# Fitting a minibinder to the strands and loops of a DUF5666 domain

How do helices hold on to a surface that mixes greasy side chains with charged ones? Nonpolar groups reward a close fit, while polar groups need partners good enough to repay the water they shed. That is the problem posed by our target, a DUF5666 domain-containing protein from a Vulcanimicrobiota bacterium.

Here is the target: MFSSIVRPSLGALFLAATLAPGLASASTVSASLVPDGTYVVQVEAVKDAQHALVLLPNGMETPLTATGSASFAKVKPHQQLRVSIIAGKTPVLAVTRR

And here is the starting binder, 65 residues long: SEIFNQAFSDLIKLGEEAGMSKDQIGDLWNQILEDYDEEDFEKMSYEEIIAMLRKRIAKYLAANQ

Computed backbone of the complex, before any changes:
């Protein structure tokens, strides 16, 4: 019987790591490695109408490329977006409201 | 919404089954959302959404042959 005392430290470590804003930059992952699907992301930077750096729900950053009629032109840093990602590209995005 | 997220997932699955590339699936999703918004999906049953997706896939493939 191993006390959870020894091992909840892994859970605590996880929580502490997620609560260290401003101590470390988020890691960057290639958009092609993001599983296809829909995500709520936070905009970190907008490079141009087709390119933005976003923070994924797992805490990693990824450069997104807008395709089709999707555009970052009206998007500002720190906004939350709902994005559809497929094959590393986002054909649909919308600013979410709080 | 969960319905919106599920519709995209279903389009990916159905599109791949029909032989569409990921780029084609993304293009079709964009076209669908020209005609339907999230509120429209919330008014549809699952069966209606699937039927619409299958119809759109067939139309897309016919137009791009």
């Amino acid at each position: 019987m191993f006390s959870s005392i020894v091992r909840p430290s892994l859970g605590a470590l996880f929580l502490a790591a997620t609560l260290a804003p401003g101590l470390a930059s988020a890691s960057t992952v290639s958009a092609s490695l993001v599983p296809d699907g829909t995500y709520v992301v936070q905009v970190e930077a907008v490079k141009d109408a087709q390119h933005a750096l976003v923070l994924l729900p797992n805490g990693m950053e990824t450069p997104l490329t807008a395709t089709g009629s999707a555009s970052f032109a009206k998007v500002k840093p720190h906004q939350q977006l709902r994005v559809s990602i497929i094959a590393g590209k986002t054909p649909v995005l919308a600013v979410t409201r709080r | 919404s969960e319905i919106f997220n599920q519709a995209f997932s279903d389009l990916i699955k159905l599109g791949e089954e029909a032989g569409m590339s990921k780029d084609q699936i993304g293009d079709l999703w964009n076209q669908i959302l020209e005609d339907y918004d999230e509120e429209d999906f919330e008014k549809m049953s699952y069966e209606e959404i699937i039927a619409m997706l299958r119809k759109r896939i067939a139309k897309y493939l016919a137009a791009n042959q």

Every structure and every change in binding we discuss is computed, not measured.

On the target, Ser84, Ile86, Pro91 and Val92 share the site with the charges of Asp36, Arg82 and Lys89. Residues are numbered along each chain, and replacements are always in the binder. Each round is built on the best design so far, the reference, and compared with it.

## The polar contacts and their neighbors

We begin with N30Q and E38Q, and the predicted binding call is a loss. The binder's Asn30, in helix 2, hydrogen-bonds to the target's Ser69 and the backbone of Pro91, while its Glu38, in helix 3, forms a salt bridge with Arg82. Glutamine lengthens the first side chain and neutralizes the second. The variant cannot be placed reliably on the target, so its contacts are unknown.

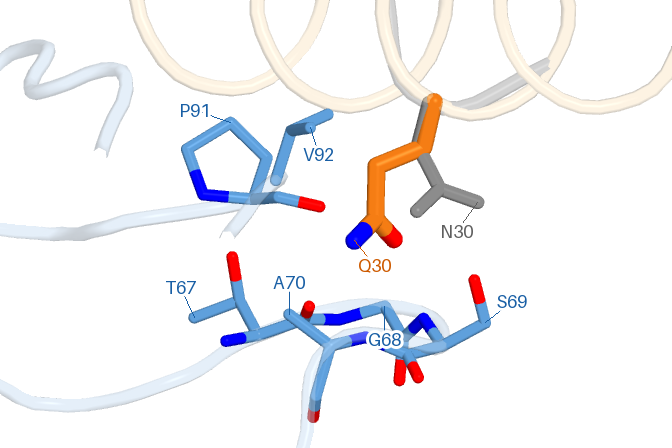
N30Q laid onto the reference pose near Ser69 and Pro91, with the old side chain gray, the new one orange and target residues blue. These views use one predicted model apiece and draw its polar contacts as dashes; the text follows the consensus of the predictions, so the two can differ.

The binder with K22R and L33K should bind less avidly than the reference. In helix 2, Lys22 pairs with the target's Asp36 and lies along Ile86 and Ala87, while Leu33 covers the target's Val92. Arginine keeps its position positive, but lysine brings charge to a nonpolar contact, which may be costly. Again the placement is uncertain.

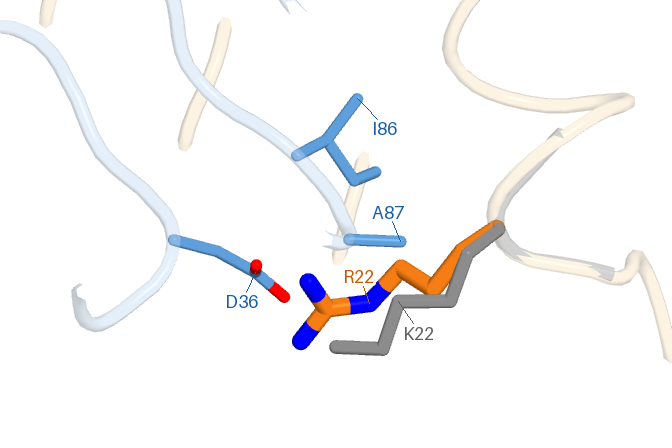
K22R overlaid on the reference pose beside the target's Asp36, Ile86 and Ala87.

With F8I and G26F applied, binding is presumably reduced. Phe8, in helix 1, spreads across the target's Gly37, Ser84, Ile85 and Ile86, and Gly26, in helix 2, just grazes Ile86 and Pro91. No dependable arrangement emerges, but we may be removing a ring where it fits and adding one where there is little room.

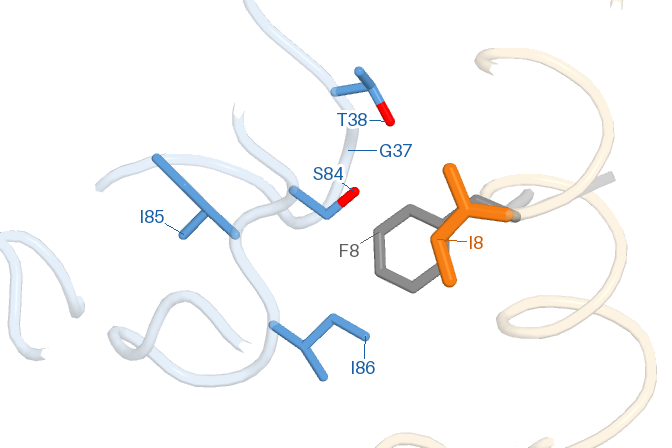
F8I with the target's Gly37, Ser84, Ile85 and Ile86.

For N5L with E38D, the prediction is a loss. Leucine replaces a helix 1 amide resting on the target's Thr38, and aspartate shortens the binder's reach toward Arg82. Either could matter, and the docking is too doubtful to tell.

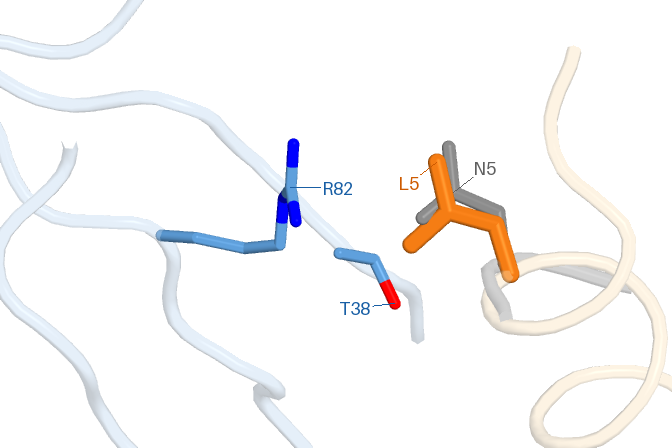
N5L overlaid on the reference pose near the target's Thr38 and Arg82.

A binder carrying K22P and G26A should hold on less well than the reference. Proline removes the charge that meets the target's Asp36 and can distort a helix, while alanine adds a methyl near its Ile86 and Pro91. The binding geometry is unresolved.

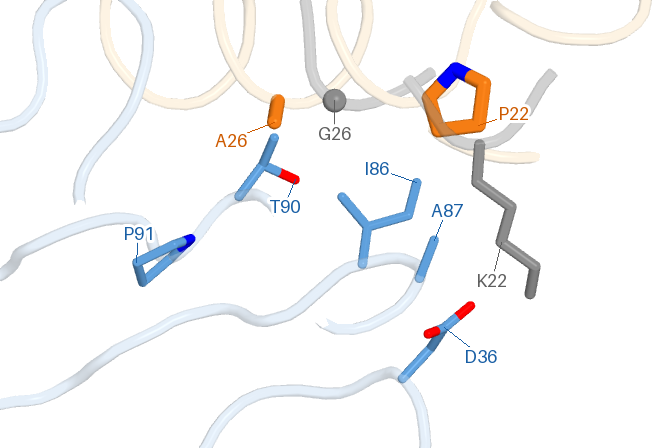
K22P and G26A with the target's Asp36, Ile86, Ala87 and Pro91.

With G26Q and E34K, we expect reduced binding. The binder's Glu34, in helix 2, has no lasting target contact at this stage. Glutamine could crowd the target's Ile86 and Pro91, though we have no trustworthy complex to check that against.

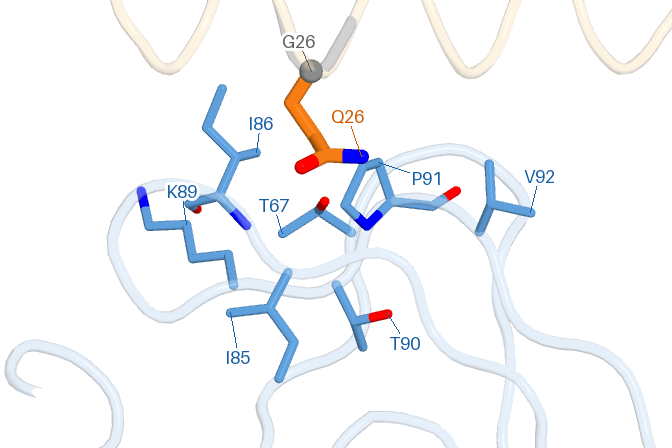
G26Q overlaid on the reference pose near the target's Ile86 and Pro91.

## The face over Pro91 and Val92, and the aromatics of helix 1

Next come D10N and N30A, and the computed call is a large gain. Position 10, in helix 1, makes no consistent target contact before or after. Ala30 gives up the hydrogen bonds to the target's Ser69 and Pro91 and only brushes Pro91 and Val92.

Why might losing hydrogen bonds help? Alanine favors a helix and is cheap to bury, so perhaps the amide was not earning its place. D10N also removes a charge, however, and we cannot divide the credit. Both enter the reference.

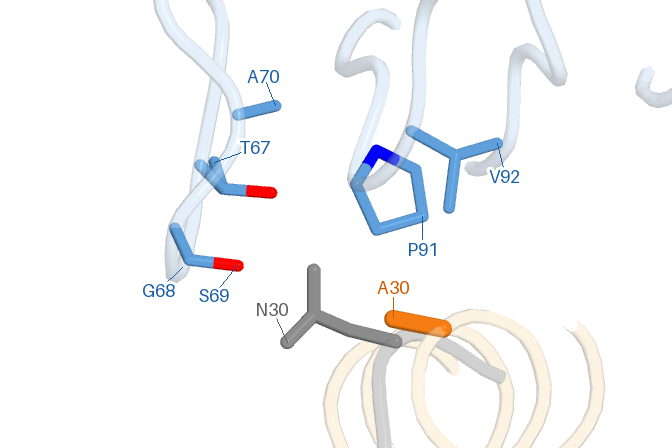
N30A with the target's Ser69, Pro91 and Val92.

The binder with F4W and F8Y should bind far less avidly than this new reference. The binder's Phe4 lies against the target's Thr38 and Arg82, and Phe8 against the patch around Ser84. Both replacements add bulk and a polar group, which a close fit may not accommodate. The model settles on no clear placement.

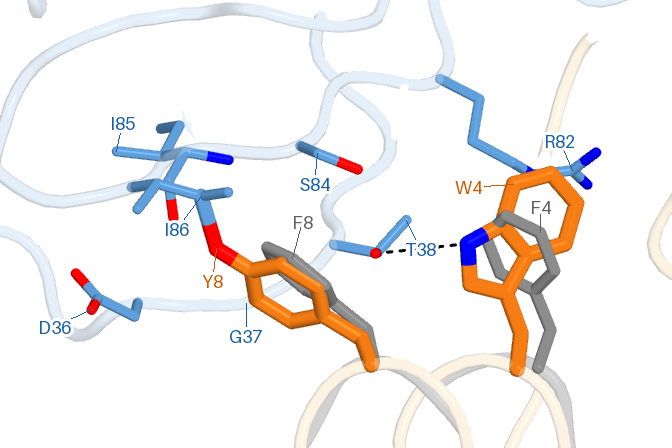
F4W and F8Y with the target's Thr38, Arg82, Ser84 and Ile86.

With G26V and A30W applied, binding is presumably much reduced. These binder positions sit a helical turn apart, both lightly touching the target's Pro91. Larger groups could prop the helix away from the surface, although the variant's position is too uncertain to show it.

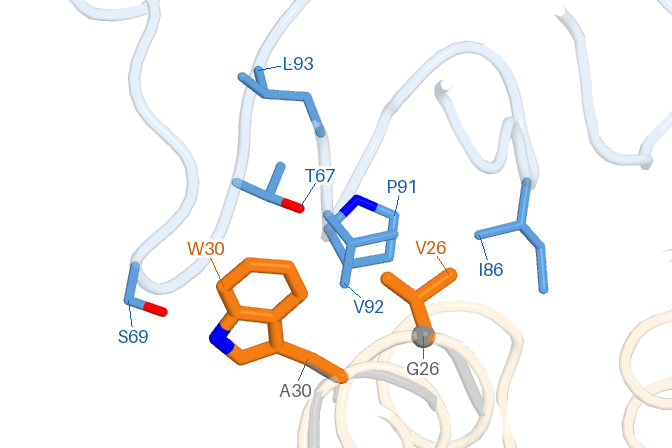
G26V and A30W overlaid on the reference pose near the target's Ile86, Pro91 and Val92.

The predicted call for L33A with K59A is a gain. Ala33 still meets the target's Val92, and the binder's Glu38 now also nestles against Arg82. Position 59, in helix 4, has no regular target contact either way. The smaller side chain at 33 may let the surfaces settle together, but its effect is not isolated. We carry both forward.

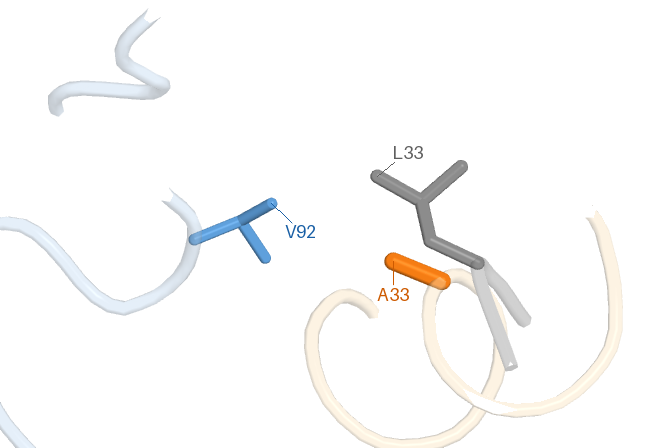
L33A beside the target's Val92.

## The flanks at Asp36, Thr38 and Arg82

With N5H and K22L, the binder should be far less avid than the reference. Histidine brings a ring to the target's Thr38. Leucine could suit its Ile86 and Ala87 but cannot pair with Asp36, a plausible cost. No convincing complex is found.

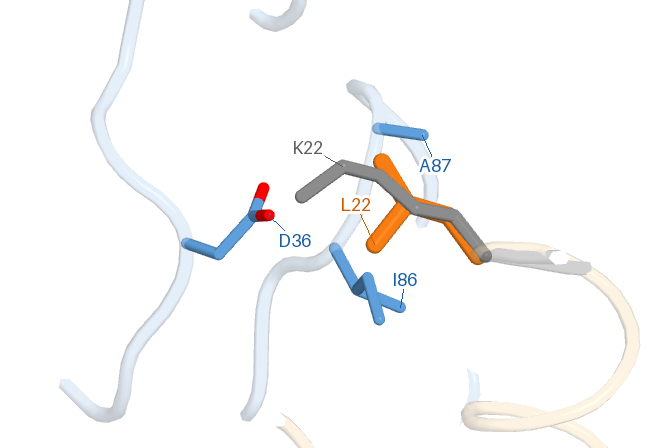
K22L overlaid on the reference pose beside the target's Asp36, Ile86 and Ala87.

Apply N5I and A30E, and predicted binding drops sharply. Isoleucine puts a branched hydrocarbon by the target's Thr38, and glutamate puts a charge by its nonpolar Pro91. Burying that charge could be expensive, but the new contacts cannot be assigned.

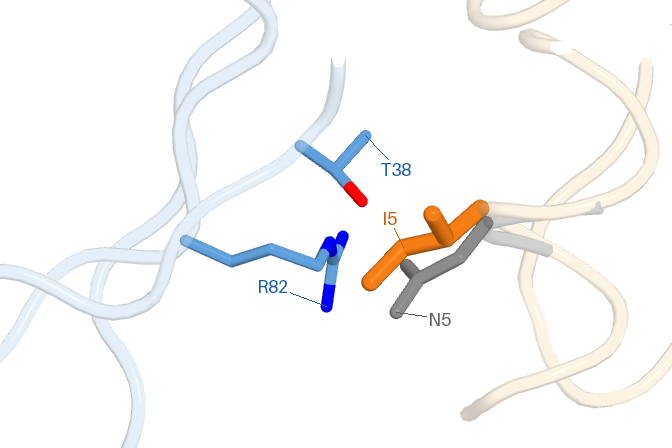
N5I overlaid on the reference pose near the target's Thr38 and Arg82.

For I3V with E38L, the computed call is a gain. Position 3, in helix 1, makes no persistent target contact in either form. Leu38 loses the salt bridge to the target's Arg82 yet stays in contact with it. Remember that arginine has a hydrocarbon stem and a flat face, both reasonable partners for leucine. That may explain the result, though I3V could contribute. The pair joins the reference.

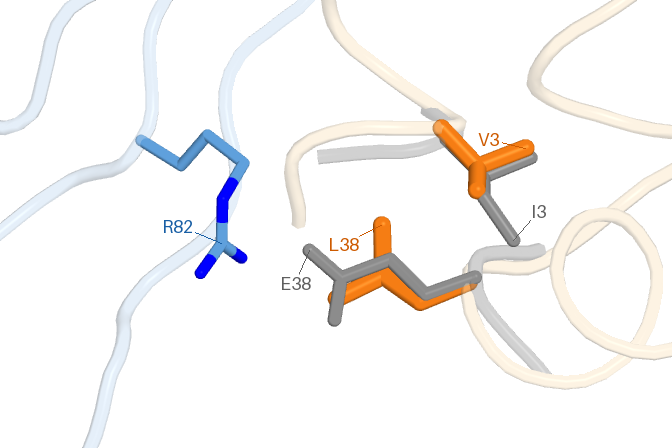
E38L and I3V, with the target's Arg82.

The binder with D23T and L38Q should bind much less avidly than the reference. Asp23, in helix 2, forms a salt bridge with the target's Lys89, whereas Thr23 finds no stable partner. Gln38 hardly reaches Arg82, and the binder shifts on the target. Loosening two separate holds probably accounts for the loss.

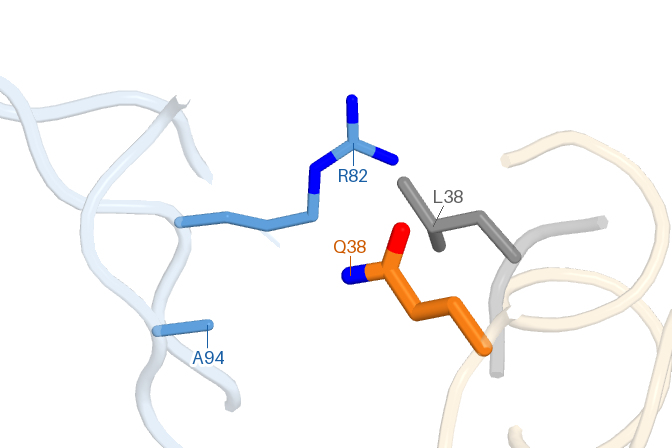
L38Q with the target's Arg82 and Ala94.

## The patch around Ile86 and the edges of the site

With F8V and A30V applied, binding is presumably greatly reduced. Val8 touches the target's Thr38, Ser84 and Ile86 but loses Gly37 and Ile85, while Val30 reaches Lys89 as well as Pro91. The binder moves: its Phe4 picks up Val83 and Ser84, its Asn5 hydrogen-bonds to Thr38, and its Lys22 leaves Ile86 and Ala87. The new contacts apparently do not repay the disturbed fit.

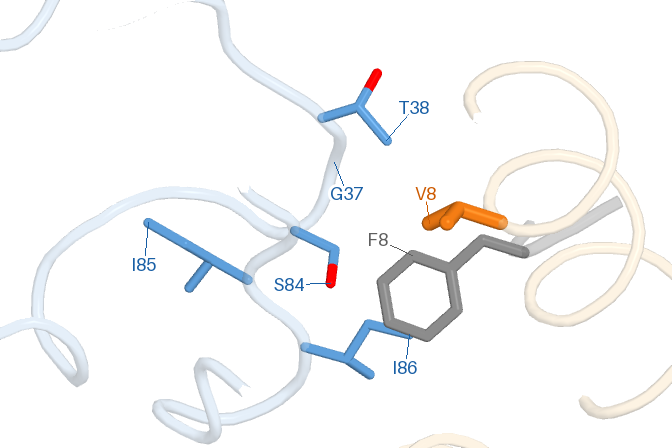
F8V with the target's Gly37, Thr38, Ser84, Ile85 and Ile86.

The prediction for F8W with I25R is a large loss. The binder's Phe8 and Ile25, from neighboring helices, both lean on the target's Ile86. A larger ring and a charged side chain probably suit this nonpolar meeting point poorly, and the model cannot seat the variant with any certainty.

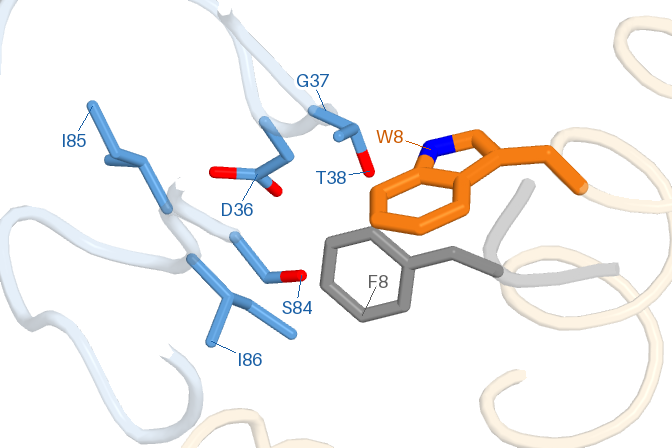
F8W overlaid on the reference pose near the target's Gly37, Ser84 and Ile86.

A binder with K22R and E34Y should bind far more weakly than the reference. Arg22 keeps lysine's contacts with the target's Asp36, Ile86 and Ala87. The binder's Glu34 by now hydrogen-bonds to the target's Ser69, and Tyr34 loses that link. This makes position 34 the visible suspect, but K22R has also appeared in an earlier losing pair, so we cannot clear it.

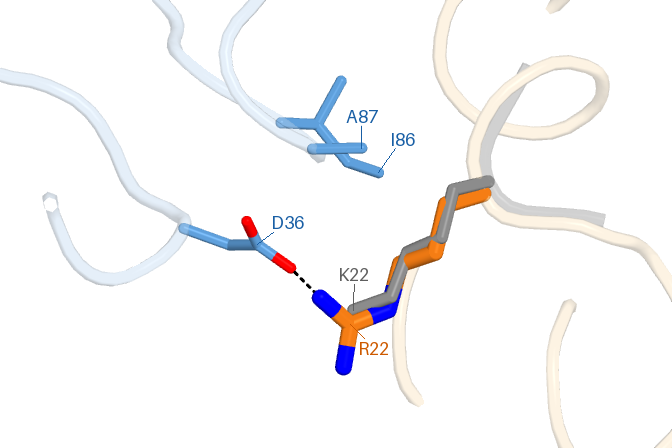
K22R with the target's Asp36, Ile86 and Ala87.

With I12V and L38Y, modelled binding is much reduced. In helix 1, the shorter Val12 only skims the target's Ile86, where isoleucine sat firmly. Tyr38 keeps no regular contact with Arg82. Both changes seem to give up useful packing.

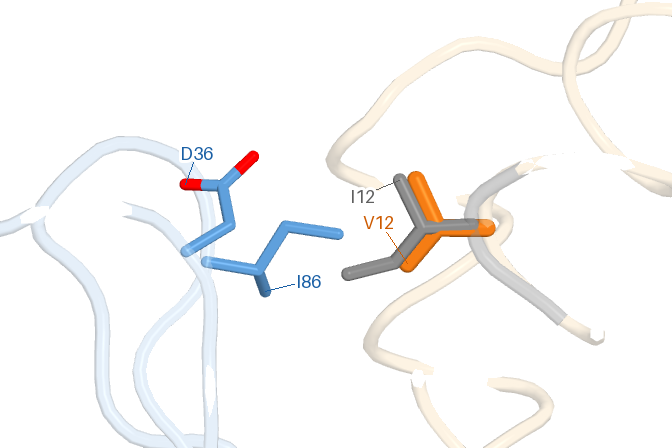
I12V with the target's Asp36 and Ile86.

For N5F with I25M, the computed call is a large loss. Phenylalanine adds bulk by the target's Thr38, and methionine swaps a branched contact with its Ile86 for a flexible one. With no reliable placement, the contacts cannot tell us which matters.

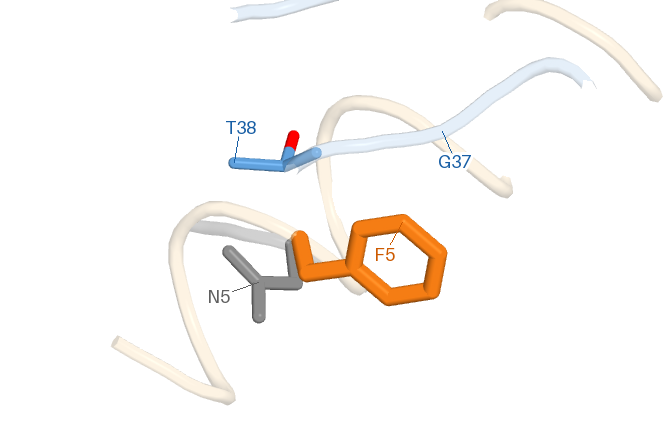
N5F overlaid on the reference pose near the target's Gly37 and Thr38.

## What this surface asks of a binder

The best design carries I3V, D10N, N30A, L33A, E38L and K59A. It is predicted to bind far better than the start, with a confidently modelled interface.

Its sequence is: SEVFNQAFSNLIKLGEEAGMSKDQIGDLWAQIAEDYDLEDFEKMSYEEIIAMLRKRIAAYLAANQ

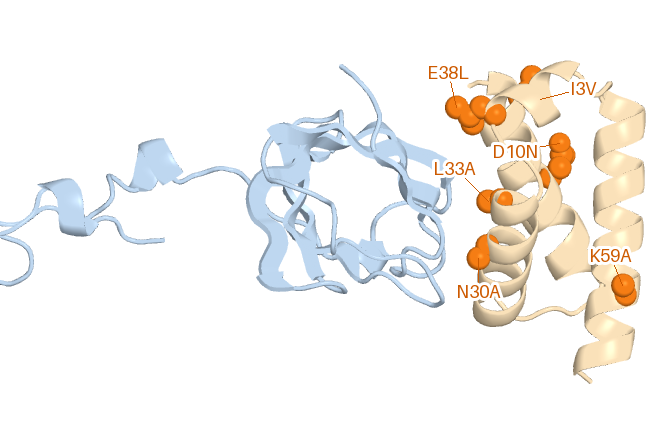
The final complex, with the target pale blue, the binder pale orange and side chains that differ from the start as orange spheres.

Because replacements always come in pairs, preferences at single positions remain inferences. The predictions favor a nonpolar center, with the binder's Phe8, Ile12 and Ile25 gathered on the target's Ile86. Beside it, the binder's Phe4 and Asn5 cover Thr38, and its Trp29, never varied, hydrogen-bonds to Ser84 and rests on Val92.

Along helix 2 they favor small residues: Gly26, Ala30 and Ala33, facing the target's Pro91 and Val92 region. Around the edges, they favor the binder's Lys22 against Asp36, Asp23 against Lys89, Glu34 against Ser69, and the nonpolar Leu38 against Arg82.

They disfavor variants that resize Phe8, replace Asn5 with a ring or branched hydrocarbon, enlarge Gly26 or Ala30, or put charge at binder positions 25, 30 or 33. On this surface, a compact fit appears to count for more than keeping every hydrogen bond and salt bridge.